# Editing an antibody against S-adenosylmethionine decarboxylase proenzyme

Our target is S-adenosylmethionine decarboxylase proenzyme from Pseudomonadota.

Target sequence: MKNLQSVVPIAPAATPRKATGLHLIGDLYGCLCDSRLMLDAEYLETFCKERVAAAGLTAVGSLFHSFGEGGGVTGVVVLAESHLSIHTWPEAGYVTLDVYVCNYTANNRPKAQKLFDDLQAAFNPKDPHLHRVDRA

Starting antibody Fv, numbered sequentially along each chain: VH: QVQLVQSGAEVKKPGASVKVSCKASGYTFTPGVDHWVRQAPGQGLEWMGRIITFDGKTKYAPRLQDRVTMTRDTSTSTVYMELSSLRSEDTAVYYCAREELTAGGPFEYWGQGTTVTVSS VL: DVVMTQSPLSLPVTLGQPASISCKSSQSLQYEYLGGSLNWFQQRPGQSPRRLIYEVSNRDSGVPDRFSGSGSGTDFTLKISRVEAEDVGVYYCMQELQSPFTFGQGTRLEIK

Modelled complex:
């Protein structure tokens, strides 16, 4: 992503000099988990919000949508400085998971990692494909 | 040891309401899912609804949704089920059943049951 | 609503003999990659129900290994390899795939 640049550089008054933001990305294949995590939008929403709280992060809003009976769920939890997003495909045993935290006021990297690990563990993927991206 | 202790038996007249409590001990009350199930005399089990104790979100059986309300009080580790506009066919034993949000699956623990009798 | 149909509704069994209870759903309860959404409960006389089996085939802690669950799709079975006196009661299957969650009618197991 370093090739996307502004043609008019803005003064680096806000350039971080400490820990950068962290974006944890998971493509979770072969999930062997409680079916409600894949199929029930309200159950998944509450579970995500509870895990956010357990990780020491603050949820300020959420929206979860079910694609109907037997379909998956798509959802987001808006965090005070970031977000969590998740999609489930129960017919394929597949989940996409994103946890992003911004570190402008505190080091949220350990909290993001805990949240990500907890969510991954709950889906119990046979073949997780995980990525970590530092963000300015 | 997880324990679910329900309130005592009640006798009600048609048209009244009943509120049954279910107090949990032996684990963290939140996060969890509390279900209510009833059993009419000599009959099988009917799911009434559930409440997610973390945020109080409810889902009710469509047959009962106009008459049932579930609430929780996290300070006392207690869930309540209220059924209004009682009829004789609401005579049953009412059970609470609970699961931890992160383990165990549904209906892992059951209360002792609360007999509600509706008679004129 | 998903209709759960148990058979038989009454099951007299000689002590020490096997017992088998069938549960059929009006629609599939299982995805290929997920645990099944089918549970079994036992209700002994005068007691609250007790979960025996969750996700089709997983025994709860403290449930004897003579109990086993199996099945897929719409057809599920609870087996007791050797019935004991303490197994008397009513057995229910329950689906948790779709709201409202629904139970089978129950199977009354008795010692003859």
């Amino acid at each position: 992503m370093k090739n996307l640049q502004s043609v008019v550089p803005i003064a680096p008054a806000a350039t971080p000099r400490k820990a950068t933001g962290l974006h944890l990305i998971g493509d979770l294949y072969g999930c062997l988990c409680d079916s409600r995590l894949m199929l029930d939008a309200e159950y998944l929403e509450t579970f995500c919000k509870e895990r956010v709280a357990a990780a020491g992060l603050t949820a300020v809003g959420s929206l979860f949508h079910s694609f109907g009976e037997g379909g998956g769920v798509t959802g987001v939890v808006v965090l005070a400085e970031s977000h969590l997003s998740i999609h489930t495909w129960p017919e394929a045993g597949y989940v996409t998971l994103d946890v992003y935290v911004c570190n402008y006021t505190a080091n949220n990297r350990p909290k993001a990692q805990k949240l990500f690990d907890d969510l991954q563990a709950a889906f119990n993927p046979k073949d997780p494909h995980l990525h970590r991206v530092d963000r300015a | 040891q997880v324990q679910l202790v329900q309130s005592g038996a009640e006798v009600k007249k048609p048209g009244a309401s009943v509120k049954v409590s279910c107090k949990a001990s032996g684990y963290t009350f939140t996060p969890g899912v509390d279900h209510w199930v009833r059993q009419a005399p000599g009959q099988g089990l009917e799911w009434m609804g559930r409440i997610i104790t973390f945020d109080g979100k409810t889902k009710y059986a469509p047959r009962l949704q106009d008459r049932v309300t579930m609430t929780r009080d996290t300070s006392t580790s207690t869930v309540y089920m209220e059924l209004s506009s009682l009829r004789s066919e609401d005579t049953a034993v009412y059970y609470c059943a609970r699961e931890e949000l992160t383990a165990g699956g549904p209906f892992e623990y059951w209360g002792q049951g609360t007999t509600v009798t509706v008679s004129s | 609503d998903v209709v759960m149909t148990q058979s038989p509704l009454s099951l007299p069994v000689t002590l020490g003999q096997p017992a088998s209870i069938s549960c059929k759903s009006s629609q599939s309860l299982q995805y290929e990659y997920l645990g099944g959404s089918l549970n079994w409960f036992q209700q002994r006389p005068g007691q609250s129900p007790r979960r025996l089996i969750y996700e089709v085939s997983n025994r709860d802690s403290g449930v004897p290994d003579r109990f086993s669950g199996s099945g897929s799709g719409t057809d599920f079975t609870l087996k007791i390899s050797r019935v004991e006196a303490e197994d008397v009661g009513v057995y229910y299957c329950m689906q948790e795939l779709q709201s409202p969650f629904t139970f089978g009618q129950g199977t009354r197991l008795e010692i003859k």

Every structure and binding outcome here comes from a structure prediction model, and none has been measured.

## Heavy-chain CDR-H1 and CDR-H3

We begin with heavy-chain P31S/G104R. P31 rests against target E50, while G104 has no steady contact with the target.

Predicted affinity increases greatly, and this variant becomes our baseline, the best design so far. Heavy-chain S31 hydrogen-bonds to target E50, R104 to the backbone of target L32, and the neighbouring G105 backbone to target D34. These polar links plausibly outweigh the losses, which include a salt bridge from heavy-chain R50 to target D40, but we cannot divide the credit between the edits.

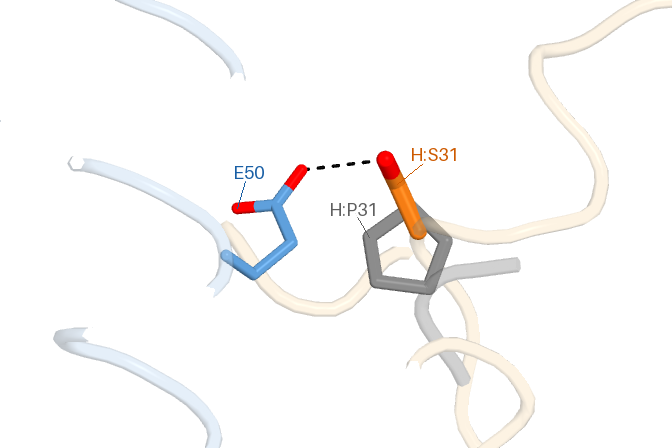
Heavy-chain P31S beside target E50, with the old side chain gray, the new one orange and target residues blue. In every panel, a dashed line is a polar contact in that particular model; the text goes by what most predictions agree on, which may be fewer bonds.

Next door is heavy-chain G105A, at the glycine whose backbone has just reached target D34. The edit is predicted to be harmful, so glycine stays. Alanine makes no steady contact, and the bond from heavy-chain S31 to target E50 also goes. Perhaps this turn needs a backbone shape that glycine adopts more easily.

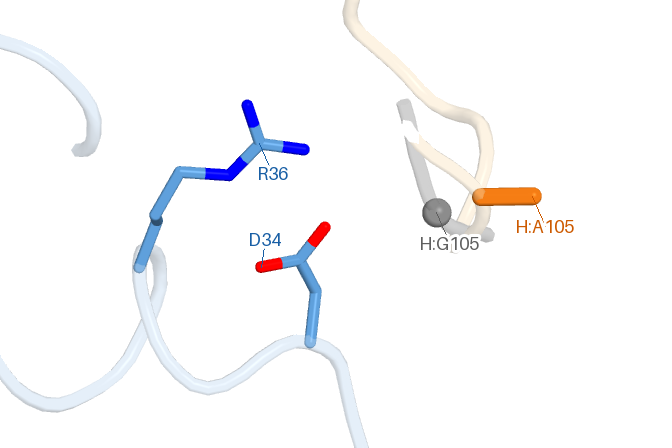
Heavy-chain G105A, shown with target D34 and R36.

## Light-chain CDR-L1 and heavy-chain CDR-H2

Now consider light-chain G35P, where the glycine forms a backbone-to-backbone hydrogen bond with target C33. Predicted affinity is about the same, and we keep the baseline. Proline, which has no backbone NH, gives up that bond and leans on target L32 instead. It looks like an even trade.

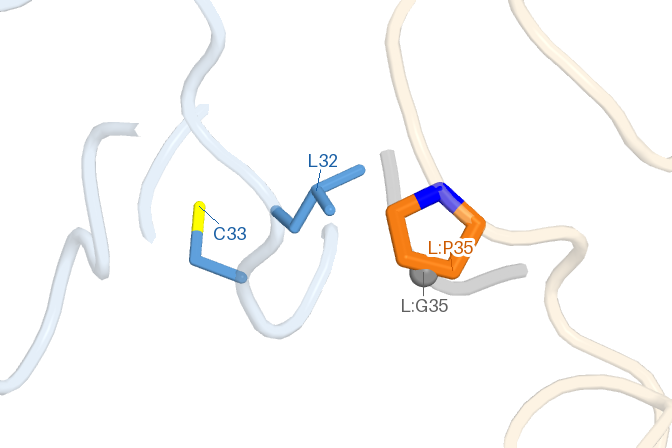
Light-chain G35P next to target L32 and C33.

Let's pair that same light-chain G35P with heavy-chain I52L. In the baseline, the glycine bonds to target C33 and the isoleucine touches target T46.

The modelled interface improves, and both edits enter the baseline. Leucine reaches target Y43 as well as T46, and proline again meets target L32, although heavy-chain R104 loses its bond there. Since proline alone made little difference, leucine's altered branching is the likelier cause, possibly in cooperation with the proline.

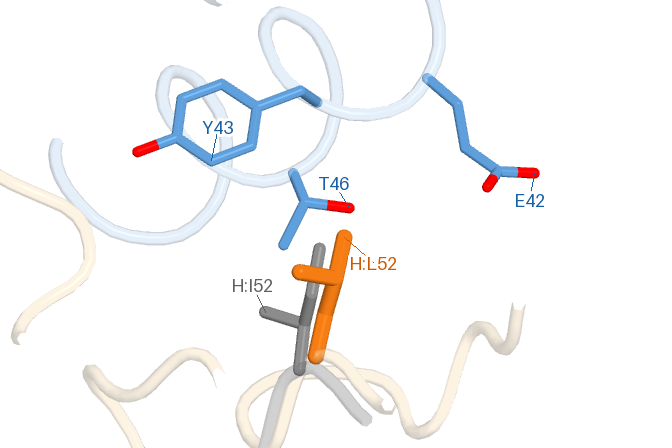
Heavy-chain I52L among target E42, Y43 and T46.

## The target helix from E42 to A53, and nearby loops

Our next variant is heavy-chain F54N/T58K. F54 lies across target T46, K49, E50 and A53, whereas T58 only grazes target E42.

Predicted affinity decreases sharply, and neither edit is kept. Asparagine retains only target T46, and lysine still just grazes E42. The lost aromatic cover over the helix is the natural suspect, though this pair does not isolate it.

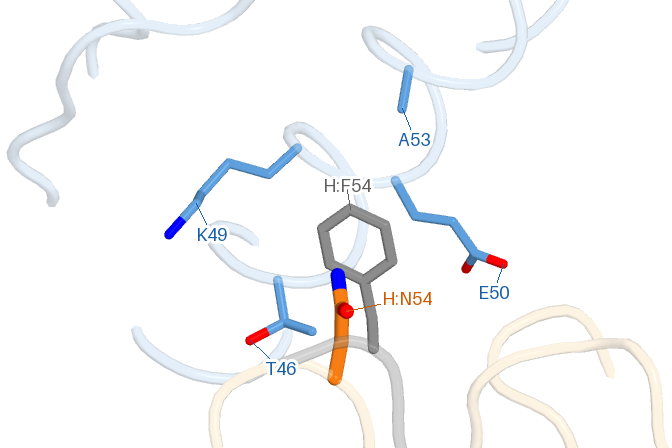
Heavy-chain F54N against target T46, K49, E50 and A53.

Take heavy-chain L101D together with light-chain L34F. L101 nestles against target Y43, F47 and E50, with a backbone hydrogen bond to Y43. Light-chain L34 touches target S35, M38 and P90.

Here the modelled interface deteriorates severely, so the baseline stands. Aspartate finds no steady contact, while phenylalanine exchanges target M38 for L32. A carboxylate probably sits poorly between aromatic rings and an acidic residue, but the bulkier light-chain side chain may contribute too.

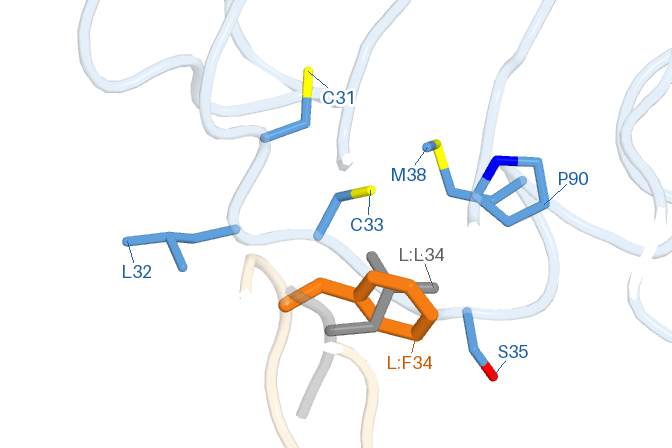
Light-chain L34F with target residues including L32, S35, M38 and P90.

What about heavy-chain F54T alone? Again we replace the ring that spans target T46, K49, E50 and A53. This is predicted to be harmful, and we keep phenylalanine. Threonine touches target T46 and E50 but misses K49 and A53. Both replacements suggest that a short polar side chain covers too little of this helix.

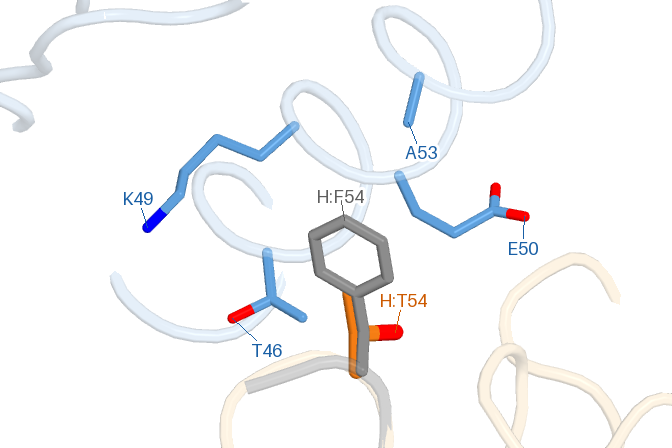
Heavy-chain F54T facing target T46, K49, E50 and A53.

## Light-chain CDR-L1 beside target P90 to G93

We turn to light-chain Y33I/L34I. The tyrosine lies over target E91, A92 and G93, and the leucine meets target S35, M38 and P90.

The pair is predicted to be harmless, with no gain to carry forward. Light-chain I34 preserves the leucine's contacts, while I33 shifts to target G30 and L32. The loop seems able to find a comparable resting place.

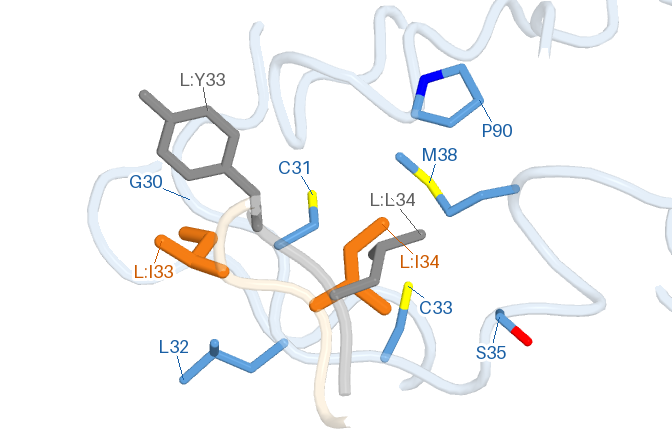
Light-chain Y33I/L34I with target residues including G30, L32, S35, M38 and P90.

Light-chain Y33N puts a small amide in place of that same ring over target E91, A92 and G93. Predicted affinity hardly moves, and the baseline is unchanged. Asparagine merely brushes target L32, while light-chain P35 gains contact with target C33. So a visible contact, like this tyrosine's, may contribute little.

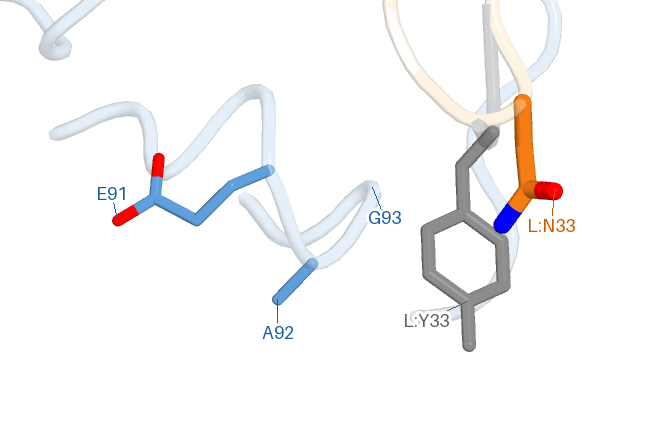
Light-chain Y33N near target E91, A92 and G93.

## Heavy-chain CDR-H3 and the surrounding loops

With heavy-chain L101T, we revisit the leucine that touches target Y43, F47 and E50 and bonds to Y43 through its backbone. Predicted affinity decreases, so leucine remains. Threonine keeps target F47 and E50, even hydrogen-bonding to the latter, but loses Y43. The new polar bond apparently cannot repay the lost hold on that tyrosine.

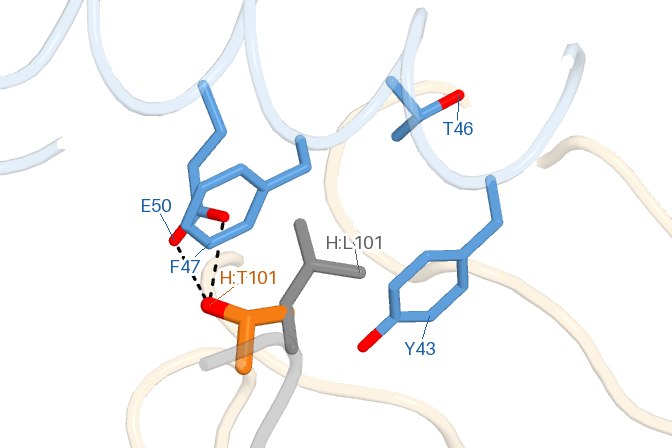
Heavy-chain L101T among target Y43, T46, F47 and E50.

Now we combine heavy-chain E99W with light-chain Q98R. The glutamate forms a salt bridge with target R36, and the glutamine has no steady partner.

The modelled interface deteriorates, and we drop both edits. Tryptophan makes no steady contact, and heavy-chain S31 and G105 lose their hydrogen bonds, although the new arginine pairs with target E69. Removing a counter-charge for target R36 is a plausible cause, but neither edit is tested alone.

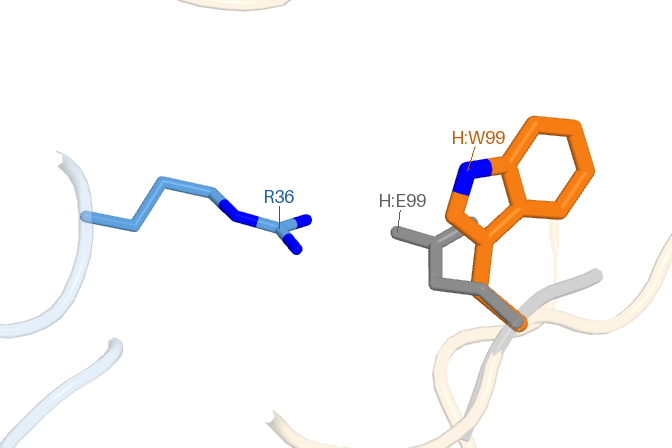
Heavy-chain E99W beside target R36.

Next comes heavy-chain K57Y with light-chain Y31E. The lysine touches target E42 and forms a salt bridge with E45, close to the like charge of target K49. The tyrosine rests on target L39 and G70 and hydrogen-bonds to the G70 backbone.

This variant is predicted to be very harmful and is set aside. The antibody can no longer be placed with confidence, so we have no new contacts to interpret. Losing a positive charge and adding a negative one may be unfavorable on this acid-rich surface, but that is conjecture.

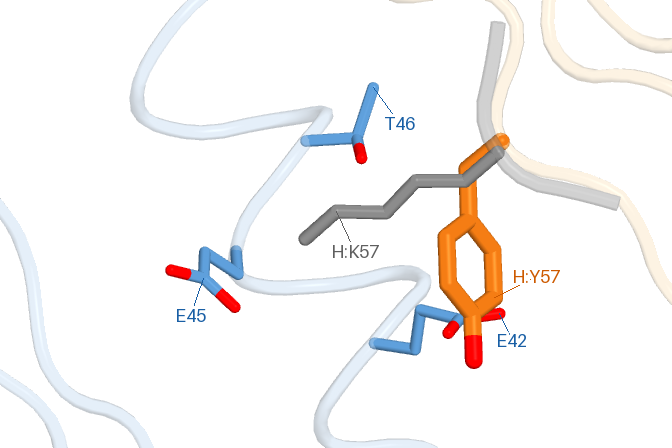
Heavy-chain K57Y, laid onto the baseline's pose, with target E42, E45 and T46.

## Light-chain CDR-L1 and heavy-chain CDR-H1

Light-chain Y33M brings us back to the tyrosine over target E91, A92 and G93. The edit is predicted to be harmless, and the baseline holds. Methionine retains target A92 and G93. With isoleucine, asparagine and methionine all tolerated, the ring appears dispensable here.

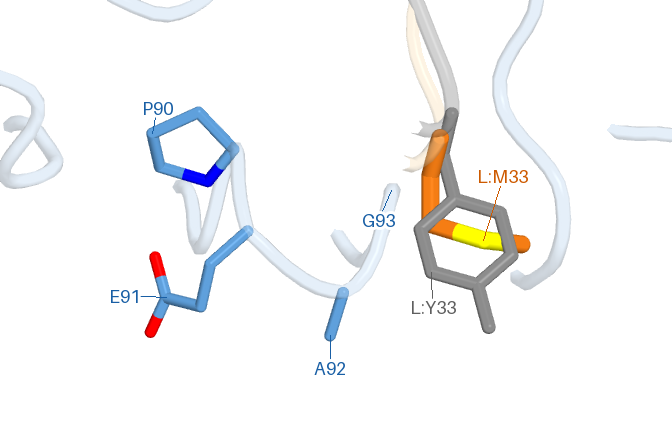
Light-chain Y33M alongside target P90, E91, A92 and G93.

Consider heavy-chain T30S plus light-chain S37N. The threonine skims target E50, and the light-chain serine hydrogen-bonds to target S35. Predicted affinity stays about level, and we adopt neither. Heavy-chain S30 has no steady contact, while light-chain N37 keeps the hydrogen bond, so presumably little of value is lost.

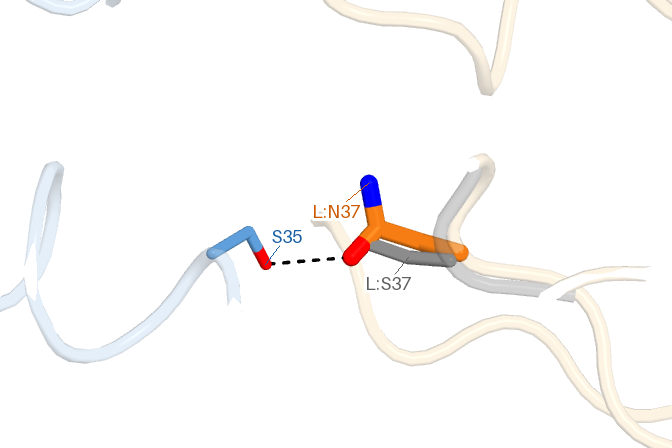
Light-chain S37N next to target S35.

## Heavy-chain CDR-H3 against target Y43 and F47

We move to heavy-chain T102G, where the threonine makes only glancing contact with target F47 and R51.

The edit is predicted to be helpful and joins the baseline. The glycine backbone now hydrogen-bonds to target Y43, taking over from heavy-chain L101, and heavy-chain R104 settles against target L32 and C33. Removing a branched side chain probably frees the loop to seat itself better.

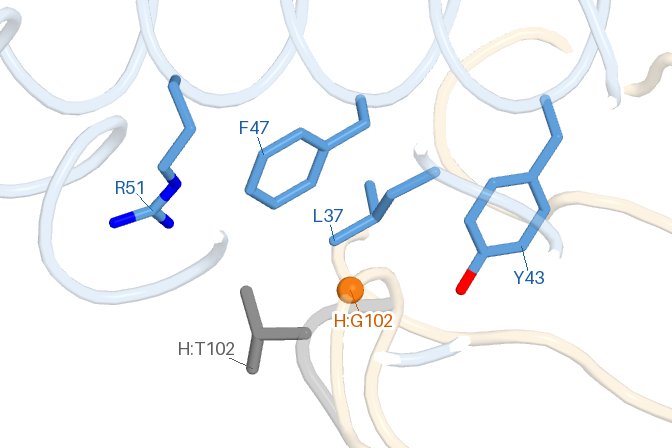
Heavy-chain T102G with target L37, Y43, F47 and R51.

Beside it, we try heavy-chain L101K. In this baseline, the leucine contacts target Y43, T46, F47 and E50.

Predicted affinity decreases steeply, and we retain leucine. Lysine forms a salt bridge with target E50 but also presses against positively charged target R51. The contacts with both aromatic rings disappear, as does the bond from heavy-chain G102 to target Y43. Like aspartate and threonine, lysine seems unable to supply the hydrophobic fit this patch favors.

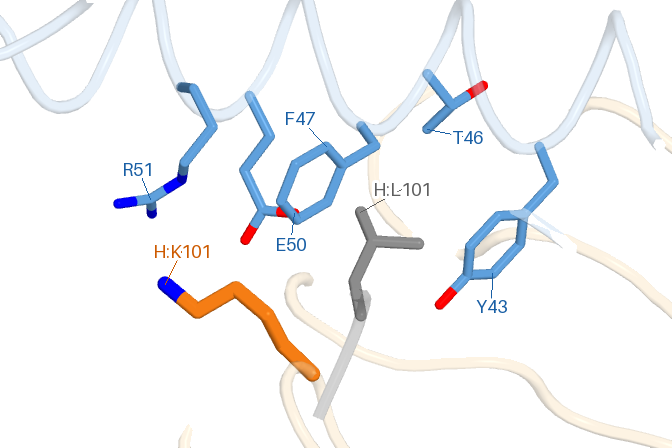
Heavy-chain L101K among target Y43, T46, F47, E50 and R51.

## Light-chain CDR-L1 beside target L39 and G70

Light-chain Y31F removes the hydroxyl from the tyrosine that rests on target L39 and G70 and bonds to the G70 backbone. The modelled interface is about as good as before, and the baseline keeps tyrosine. Phenylalanine touches the same residues without the hydrogen bond, which suggests that the hydroxyl adds little.

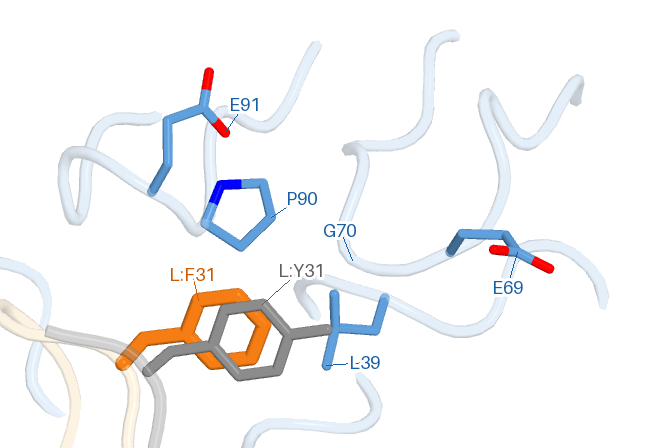
Light-chain Y31F with target L39, E69, G70, P90 and E91.

## The whole interface

Our best design carries heavy-chain P31S/I52L/T102G/G104R and light-chain G35P. Its predicted affinity is far higher than that of the start, and its interface is modelled with confidence.

Its sequence is: VH: QVQLVQSGAEVKKPGASVKVSCKASGYTFTSGVDHWVRQAPGQGLEWMGRILTFDGKTKYAPRLQDRVTMTRDTSTSTVYMELSSLRSEDTAVYYCAREELGARGPFEYWGQGTTVTVSS VL: DVVMTQSPLSLPVTLGQPASISCKSSQSLQYEYLPGSLNWFQQRPGQSPRRLIYEVSNRDSGVPDRFSGSGSGTDFTLKISRVEAEDVGVYYCMQELQSPFTFGQGTRLEIK

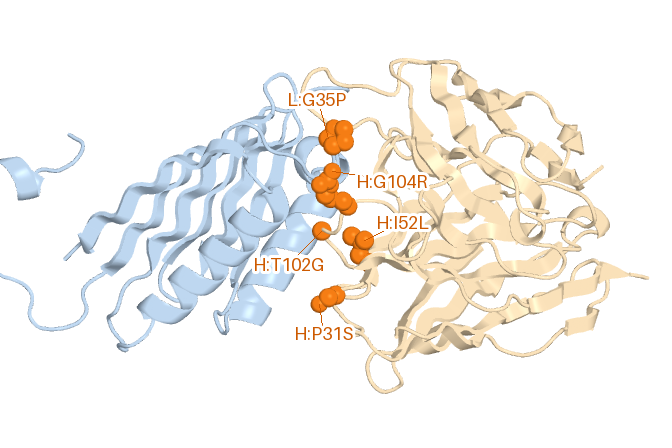
The whole final complex, with the target pale blue, the binder pale orange and side chains that differ from the start as orange spheres.

So what does this target want? The predictions favor hydrophobic cover along the target helix bearing Y43, T46 and F47: leucine at heavy-chain 101, a broad ring at heavy-chain 54 and probably leucine at heavy-chain 52. They also favor glycine at heavy-chain 102 and 105, where the backbone itself hydrogen-bonds to the target. Heavy-chain S31 and R104 are favored as a pair.

Around that core, the model pairs heavy-chain R50, K57 and K59 with target E42, E45 and D40, and heavy-chain E99 with target R36. These charges look worth keeping, though none is tested alone. On the light chain, the predictions accept tyrosine or phenylalanine at 31, leucine or isoleucine at 34, a small hydrogen-bonding residue at 37 and considerable variety at 33.

They disfavor short polar side chains at heavy-chain 54, even an added methyl at heavy-chain 105, and polar or charged residues at heavy-chain 101, including those that gain a hydrogen bond or salt bridge.